The target was a polyketide cyclase from Pseudomonadota.

Target sequence: MPAHVAFAAMLIRRPVAEVFAAFTDPAITARFWFSDGSAALREPGQRAHWRWSWYGFESPVEVLEITPPTSLKLRWGAGDDAGIVSWRFTPRGDDAAFVEIEHAGFQGDADAVIRQLRDSTEGSAFVLAGAKAWLEQGVQLNLVPDRHPDAHVEVG

Starting nanobody, numbered sequentially: QVQLQESGGGLVQAGGSLRLSCAKSGRGSLTGVAGWFRQAPGKEREFVAAIDLDLGLTNYADSVKGRFTILRDKGMNTAYLQMNSLEPEDTAVYYCAAAERFTVKLEGYDFWGQGTQVTVSS

Here is the predicted structure of the unmutated complex.
């Protein structure tokens, strides 16, 4: 049976190297996805830790494959049930890139897999839309923290 | 209806380990957020750890970071709390909880187990 895969895609009208850097440099990624990341992603075997601090959640990630500026593959989460998230960046002329995100490795029964597919697809679409807004227009939309406004934790 | 049952509590010497389990009754995998809370005598119930089962994200209270690990089985029927390097201050009744919403907040948990006692002796 083919594995279930969450998928999202977006044309981002910036050069492919810039779009790739946005997903590997946490100073840029934090403008549209997580609140902070511990390290830039540069080579296989490298590990980083991502935080969504407004929600109190976090995840380790590990680089499995990286080929600048066209692909990135990460282990998402810890343990044997960790998922695999893959990016493909396809240049479209000198000034755009088509970005594809796949998330695989979901566990559980059919209802659990459907929930994971739904949530990962939605999240990936928000991340791509936020990246597009930031890279093309310099606008931070806050899509990720605004998805669950009632889930924000107090900062002391 | 979701019913949660904790197991694995007991008496352990300081420095020891215990693994708590939280099993869902009925059909289907655990989904949403699974969390562990604890309550020592005379104290308020406090957050220990949570895992968002749908996205695989975790959170740990500062007091347990590096010592406790929240886990789930492959079938996603059971959440676990692996507790290492236990100290007398970890003595409490430990509760498993579940939330359908994406949250670590106490008030967001809709379903609770009855608790399991963990006692750490010196």
């Amino acid at each position: 049976m083919p594995a279930h895969v969450a998928f999202a895609a977006m044309l981002i009208r910036r050069p492919v190297a810039e779009v790739f850097a946005a997903f590997t440099d946490p100073a840029i990624t934090a403008r549209f996805w997580f609140s902070d990341g511990s390290a830039a992603l540069r080579e296989p075997g490298q590990r980083a830790h991502w935080r969504w601090s407004w929600y109190g959640f976090e995840s380790p990630v590990e680089v499995l494959e990286i080929t600048p500026p066209t692909s990135l593959k990460l282990r998402w989460g810890a343990g044997d049930d960790a998922g695999i998230v893959s990016w493909r960046f396809t240049p479209r002329g000198d000034d755009a890139a088509f970005v594809e995100i796949e998330h695989a490795g979901f566990q559980g029964d059919a209802d659990a897999v459907i929930r994971q597919l739904r949530d990962s697809t939605e999240g990936s679409a928000f991340v791509l839309a936020g990246a597009k807004a930031w890279l093309e227009q310099g606008v931070q939309l806050n899509l990720v923290p605004d998805r669950h406004p009632d889930a924000h934790v107090e900062v002391g | 209806q979701v019913q949660l049952q904790e197991s694995g509590g007991g008496l352990v010497q300081a420095g020891g380990s215990l693994r708590l389990s939280c099993a869902k009754s009925g059909r289907g995998s655990l989904t949403g957020v699974a969390g562990w809370f604890r309550q020592a005598p005379g104290k308020e119930r406090e957050f220990v750890a949570a895992i968002d089962l749908d996205l695989g994200l975790t959170n740990y209270a500062d007091s347990v970071k590096g010592r406790f690990t929240i886990l789930r089985d492959k079938g996603m029927n059971t959440a676990y709390l692996q507790m290492n390097s236990l100290e007398p201050e970890d003595t409490a009744v430990y509760y498993c909880a579940a939330a359908e919403r994406f949250t670590v907040k106490l008030e967001g948990y809709d379903f609770w187990g009855q608790g399991t006692q963990v006692t750490v002796s010196s």

All structures and outcomes here were computed, and none was checked by experiment.

## Candidate 1: D54N/L55F

In CDR2, Asp54 formed a salt bridge with target Arg115 but sat near the like charge of target Asp119. Leu55 lay against Asp119, its backbone hydrogen-bonded to target Trp76. Predicted affinity was higher, and this became the reference. Asn54 hydrogen-bonded to Asp119, while Phe55 kept the backbone bond and also reached target Ser120. Relief of charge repulsion may have helped, though the substitutions were not separated.

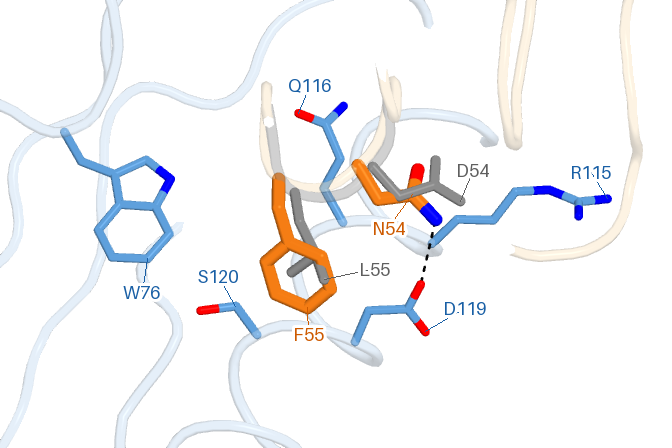
D54N/L55F near target Trp76, Arg115 and Asp119, with old side chains gray, new ones orange and target residues blue. Dashes in these pictures mark polar contacts in a single prediction; the text counts only contacts that most of the models share.

## Candidate 2: T103F

Thr103 in CDR3 only grazed target Phe57. The calculation disfavored the substitution. Phe103 met target Ala151, but binder Val33 left Phe57 and hydrogen bonds to the target's Gly108 and Asp109 were lost, suggesting that the ring shifted the binder.

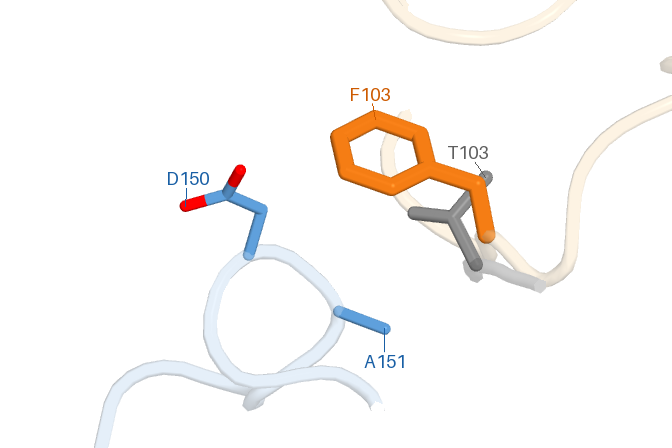
T103F beside target Asp150 and Ala151.

## Candidate 3: F55Q

The reference's Phe55 rested against target Asp119 and Ser120. Glutamine was predicted to be beneficial and was carried forward. It preserved the backbone bond to target Trp76 and hydrogen-bonded to Asp119, as binder Asn54 stopped doing so. An amide probably suits this polar patch better than a ring.

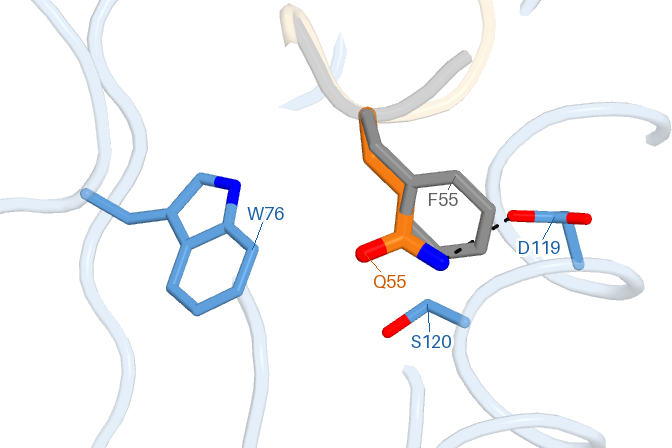
F55Q with target Trp76, Asp119 and Ser120.

## Candidate 4: L57P/K105E

Binder Leu57 nestled among target Trp52, Phe57 and Trp76, and Lys105 in CDR3 hydrogen-bonded to the backbone of target Asp150 and His152. The pair was strongly disfavored by the calculation. No reliable pose emerged, so explanations are tentative: proline could distort CDR2, and glutamate cannot donate lysine's hydrogen bonds.

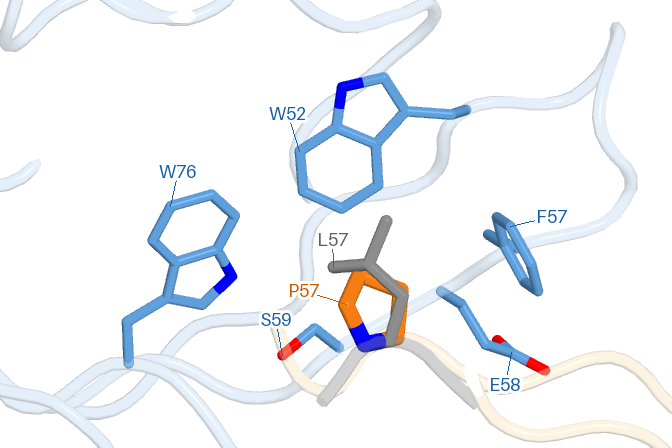
L57P near target Trp52, Phe57 and Trp76.

## Candidate 5: F102R/V104G

Binder Phe102 touched target Tyr55, Phe57 and His148, while Val104 also leaned on Phe57. The modelled interaction got weaker. Arg102 retained those partners, but Gly104 left Phe57 and binder Lys105 lost its bonds to the target backbone. Reduced hydrophobic contact or a looser loop could be responsible.

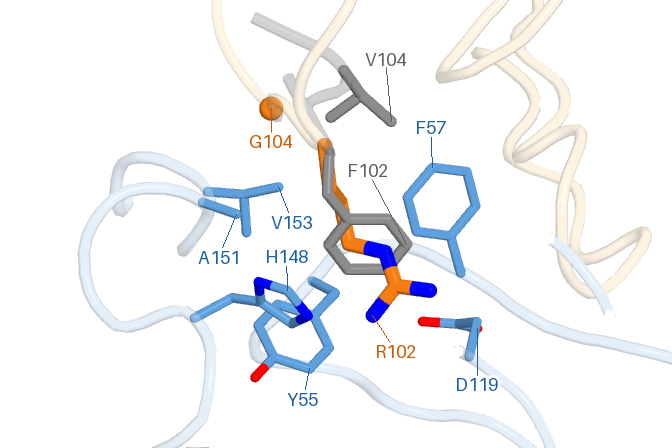
F102R/V104G with target Tyr55, Phe57, His148 and Ala151.

## Candidate 6: Q55F/F102I

Binder Gln55 bonded to target Trp76 and Asp119, and Phe102 sat against target Tyr55, Phe57 and His148. The predicted effect was negative. Ile102 kept the same neighbors, whereas Phe55 made packing contacts without glutamine's hydrogen bonds. Given candidate 3, position 55 was the likelier cause.

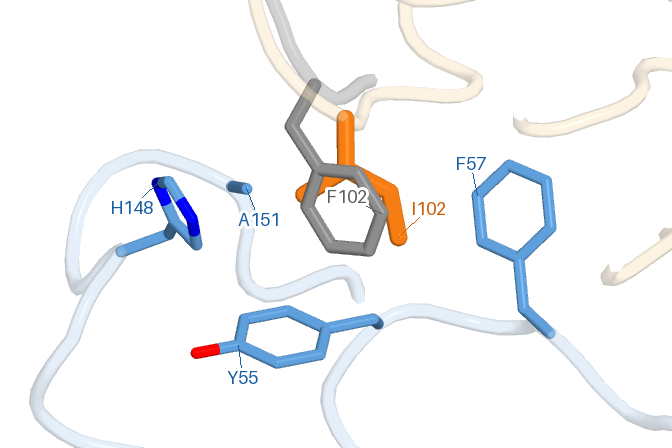
F102I against target Tyr55, Phe57 and His148.

## Candidate 7: E100W

Glu100 in CDR3 had no persistent target contact. The substitution was predicted to be neutral and was not kept. Trp100 found no partner either. Elsewhere, binder Leu30, Leu53 and Asn54 gained hydrogen bonds to target Arg115 while Ser29 lost bonds to target Asp109, perhaps an even trade.

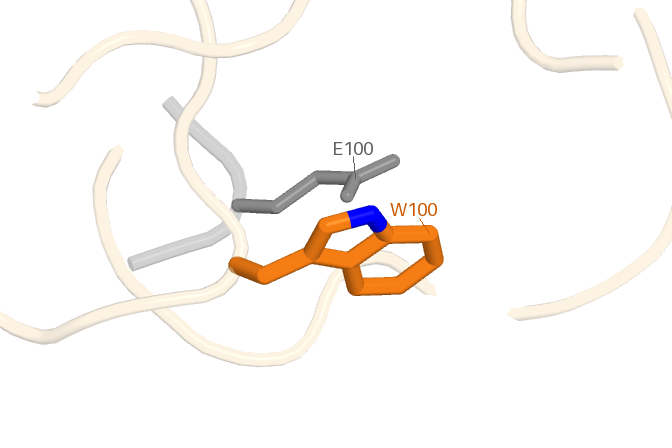
E100W, with no target residue close enough to draw.

## Candidate 8: T58K/V104Y

Thr58 in CDR2 paired backbone to backbone with target Glu58, and binder Val104 touched target Phe57. Predicted affinity was lower. Lys58 kept the pairing and added a salt bridge to target Asp81, and Tyr104 stayed on Phe57. Binder Asp52, however, came near target Asp119, a repulsion that may have outweighed the gain.

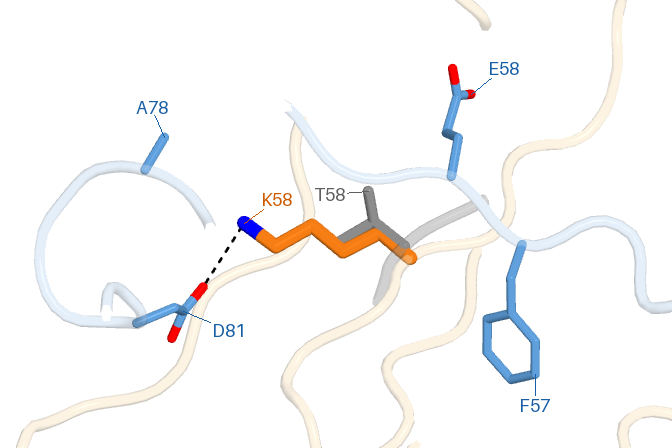
T58K near target Phe57, Glu58 and Asp81.

## Candidate 9: T58L/E100W

Besides its backbone pairing, binder Thr58 made a further hydrogen bond to the backbone of target Glu58, while Glu100 had no steady partner. The calculation favored this pair, making it the reference. Leu58 kept only the pairing, Trp100 remained out of contact, and binder Leu53 and Asn54 engaged target Arg115. Since E100W alone had been neutral, leucine probably mattered, alone or in combination, though the contacts did not show why.

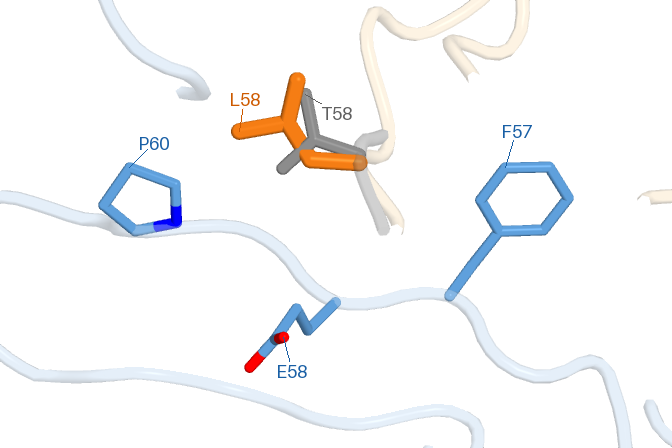
T58L beside target Phe57, Glu58 and Pro60.

## Candidate 10: F102P/K105R

Binder Phe102 contacted target Tyr55, Phe57 and His148, and Lys105 held the backbone of target Asp150 and His152. The modelled interaction got much weaker. Pro102 lost Tyr55, and Arg105 merely brushed lysine's former partners. Both CDR3 anchors seemed compromised, and either could explain the drop.

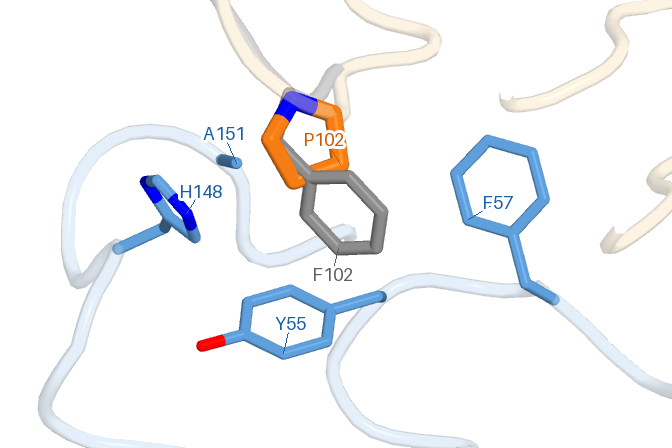
F102P with target Tyr55, Phe57 and His148.

## Candidate 11: V104M

Binder Val104 lay against target Phe57. With methionine, predicted affinity was essentially unchanged, so valine stayed. Met104 made the same contact, suggesting that extra length was tolerated but added little.

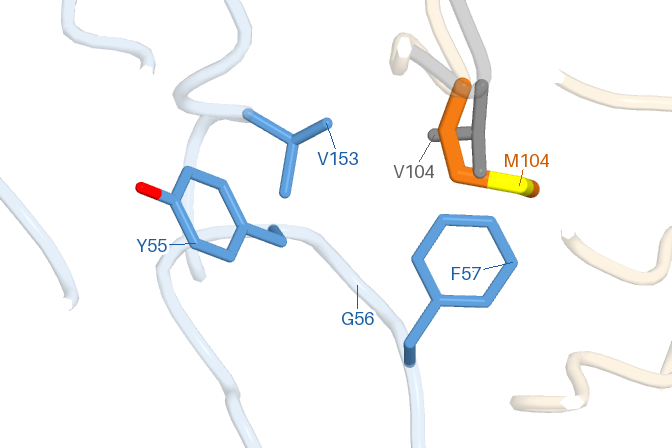
V104M near target Tyr55, Phe57 and Val153.

## Candidate 12: T103F

In this reference, binder Thr103 lightly touched target Ala151. The substitution was predicted to be deleterious. Phe103 contacted target Tyr55, Phe57 and Ala151, but binder Lys105 lost its bond to target Asp150. As in candidate 2, the ring appeared to gain contacts at the expense of existing ones.

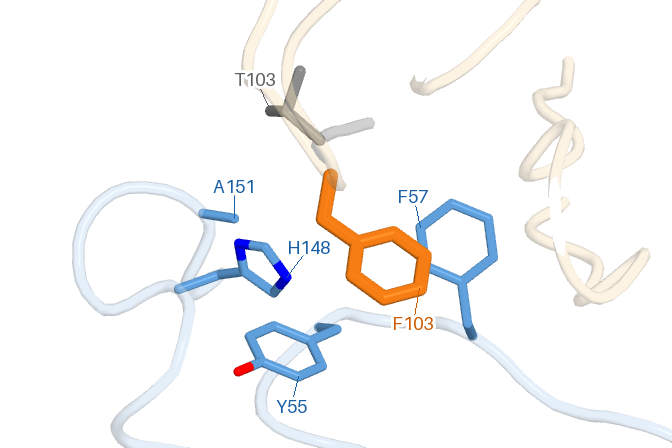
T103F among target Tyr55, Phe57 and Ala151.

## Candidate 13: N59G

Asn59 in CDR2 hydrogen-bonded to the backbone of target Gly56 and touched target Phe57. The predicted effect was positive, and this became the reference. Gly59 hardly reached either residue, but binder Ala50 now met Phe57 and Lys105 met target Ala151. Removing the side chain may have let the surfaces settle together, despite some lost contact with target Arg115.

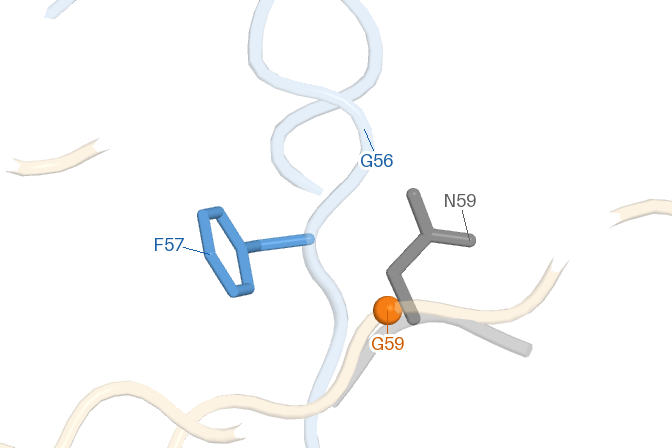
N59G beside target Gly56 and Phe57.

## Candidate 14: L57S

Binder Leu57 occupied the aromatic cluster of target Trp52, Phe57 and Trp76. Predicted affinity was far lower with serine. Ser57 reached only Phe57, and binder Gln55 lost its backbone bond to Trp76. A small polar residue probably could not fill this hydrophobic site, which would also fit candidate 4.

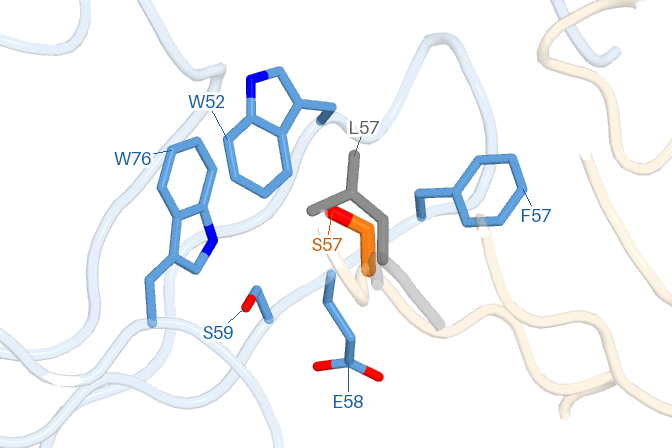
L57S with target Trp52, Phe57 and Trp76.

## Candidate 15: S29Y/F102I

The backbone of Ser29 in CDR1 hydrogen-bonded to target Asp109, and binder Phe102 touched target Tyr55, Phe57 and His148. The pair was predicted to be neutral and was not adopted. Tyr29 had no lasting contact, while Ile102 kept phenylalanine's partners. Unless the effects cancelled, the Ser29 bond was dispensable and isoleucine was adequate at 102.

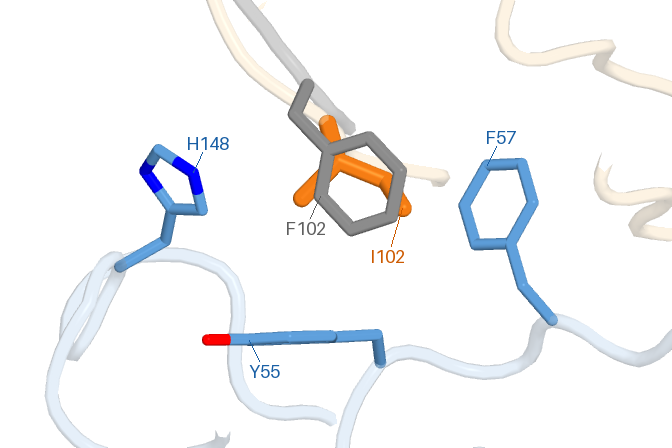
F102I beside target Tyr55, Phe57 and His148.

## Candidate 16: L53V

Leu53 in CDR2 only skimmed target Gln116. The substitution was predicted to be strongly deleterious. Val53 had no steady target contact, and binder Thr31 left target Arg115. These small changes did not explain so large an effect, but leucine may have supported the loop's shape.

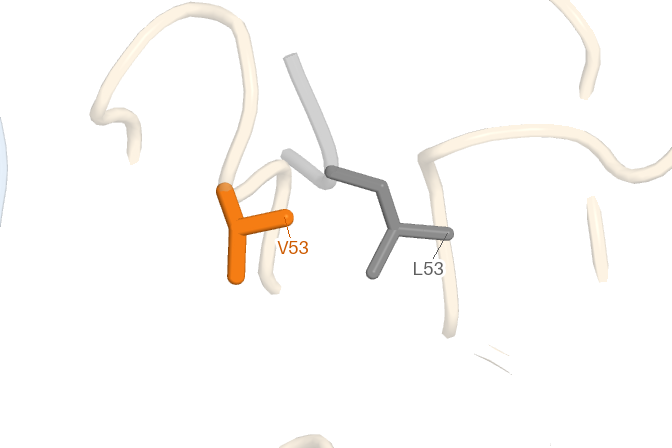
L53V, with the old binder laid onto the new pose and no target residue close enough to draw.

## What the predictions favor

Candidate 13 was the best overall, carrying D54N/L55Q/T58L/N59G/E100W relative to the start. Its predicted affinity was far higher, and its interface was modelled with confidence.

Final sequence: QVQLQESGGGLVQAGGSLRLSCAKSGRGSLTGVAGWFRQAPGKEREFVAAIDLNQGLLGYADSVKGRFTILRDKGMNTAYLQMNSLEPEDTAVYYCAAAWRFTVKLEGYDFWGQGTQVTVSS

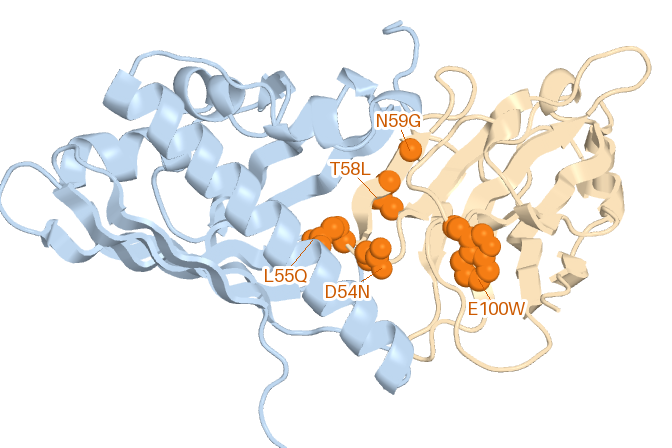
The final complex, with the target pale blue, the binder pale orange and side chains that differ from the start as orange spheres.

The predictions favored hydrophobic coverage of the target's aromatic surface. Binder Leu57 fitted among Trp52, Phe57 and Trp76, while Val33, Ala50, Phe102 and Val104 also surrounded Phe57. Isoleucine at 102 and methionine at 104 appeared tolerable.

The polar parts of the target called for hydrogen-bond donors: Gln55 at target Asp119, with neutral Asn54 alongside, and Lys105 at the backbone of target Asp150 and His152. The favored design also had Leu58 backbone-paired with target Glu58, glycine at 59, and the original salt bridge from framework Arg72 to target Asp81.

The calculations argued against serine at binder position 57, valine at 53, phenylalanine at 103 and a return to phenylalanine at 55. Proline at 57 or 102 and replacements of Lys105 also warranted caution, although they were tested only in pairs.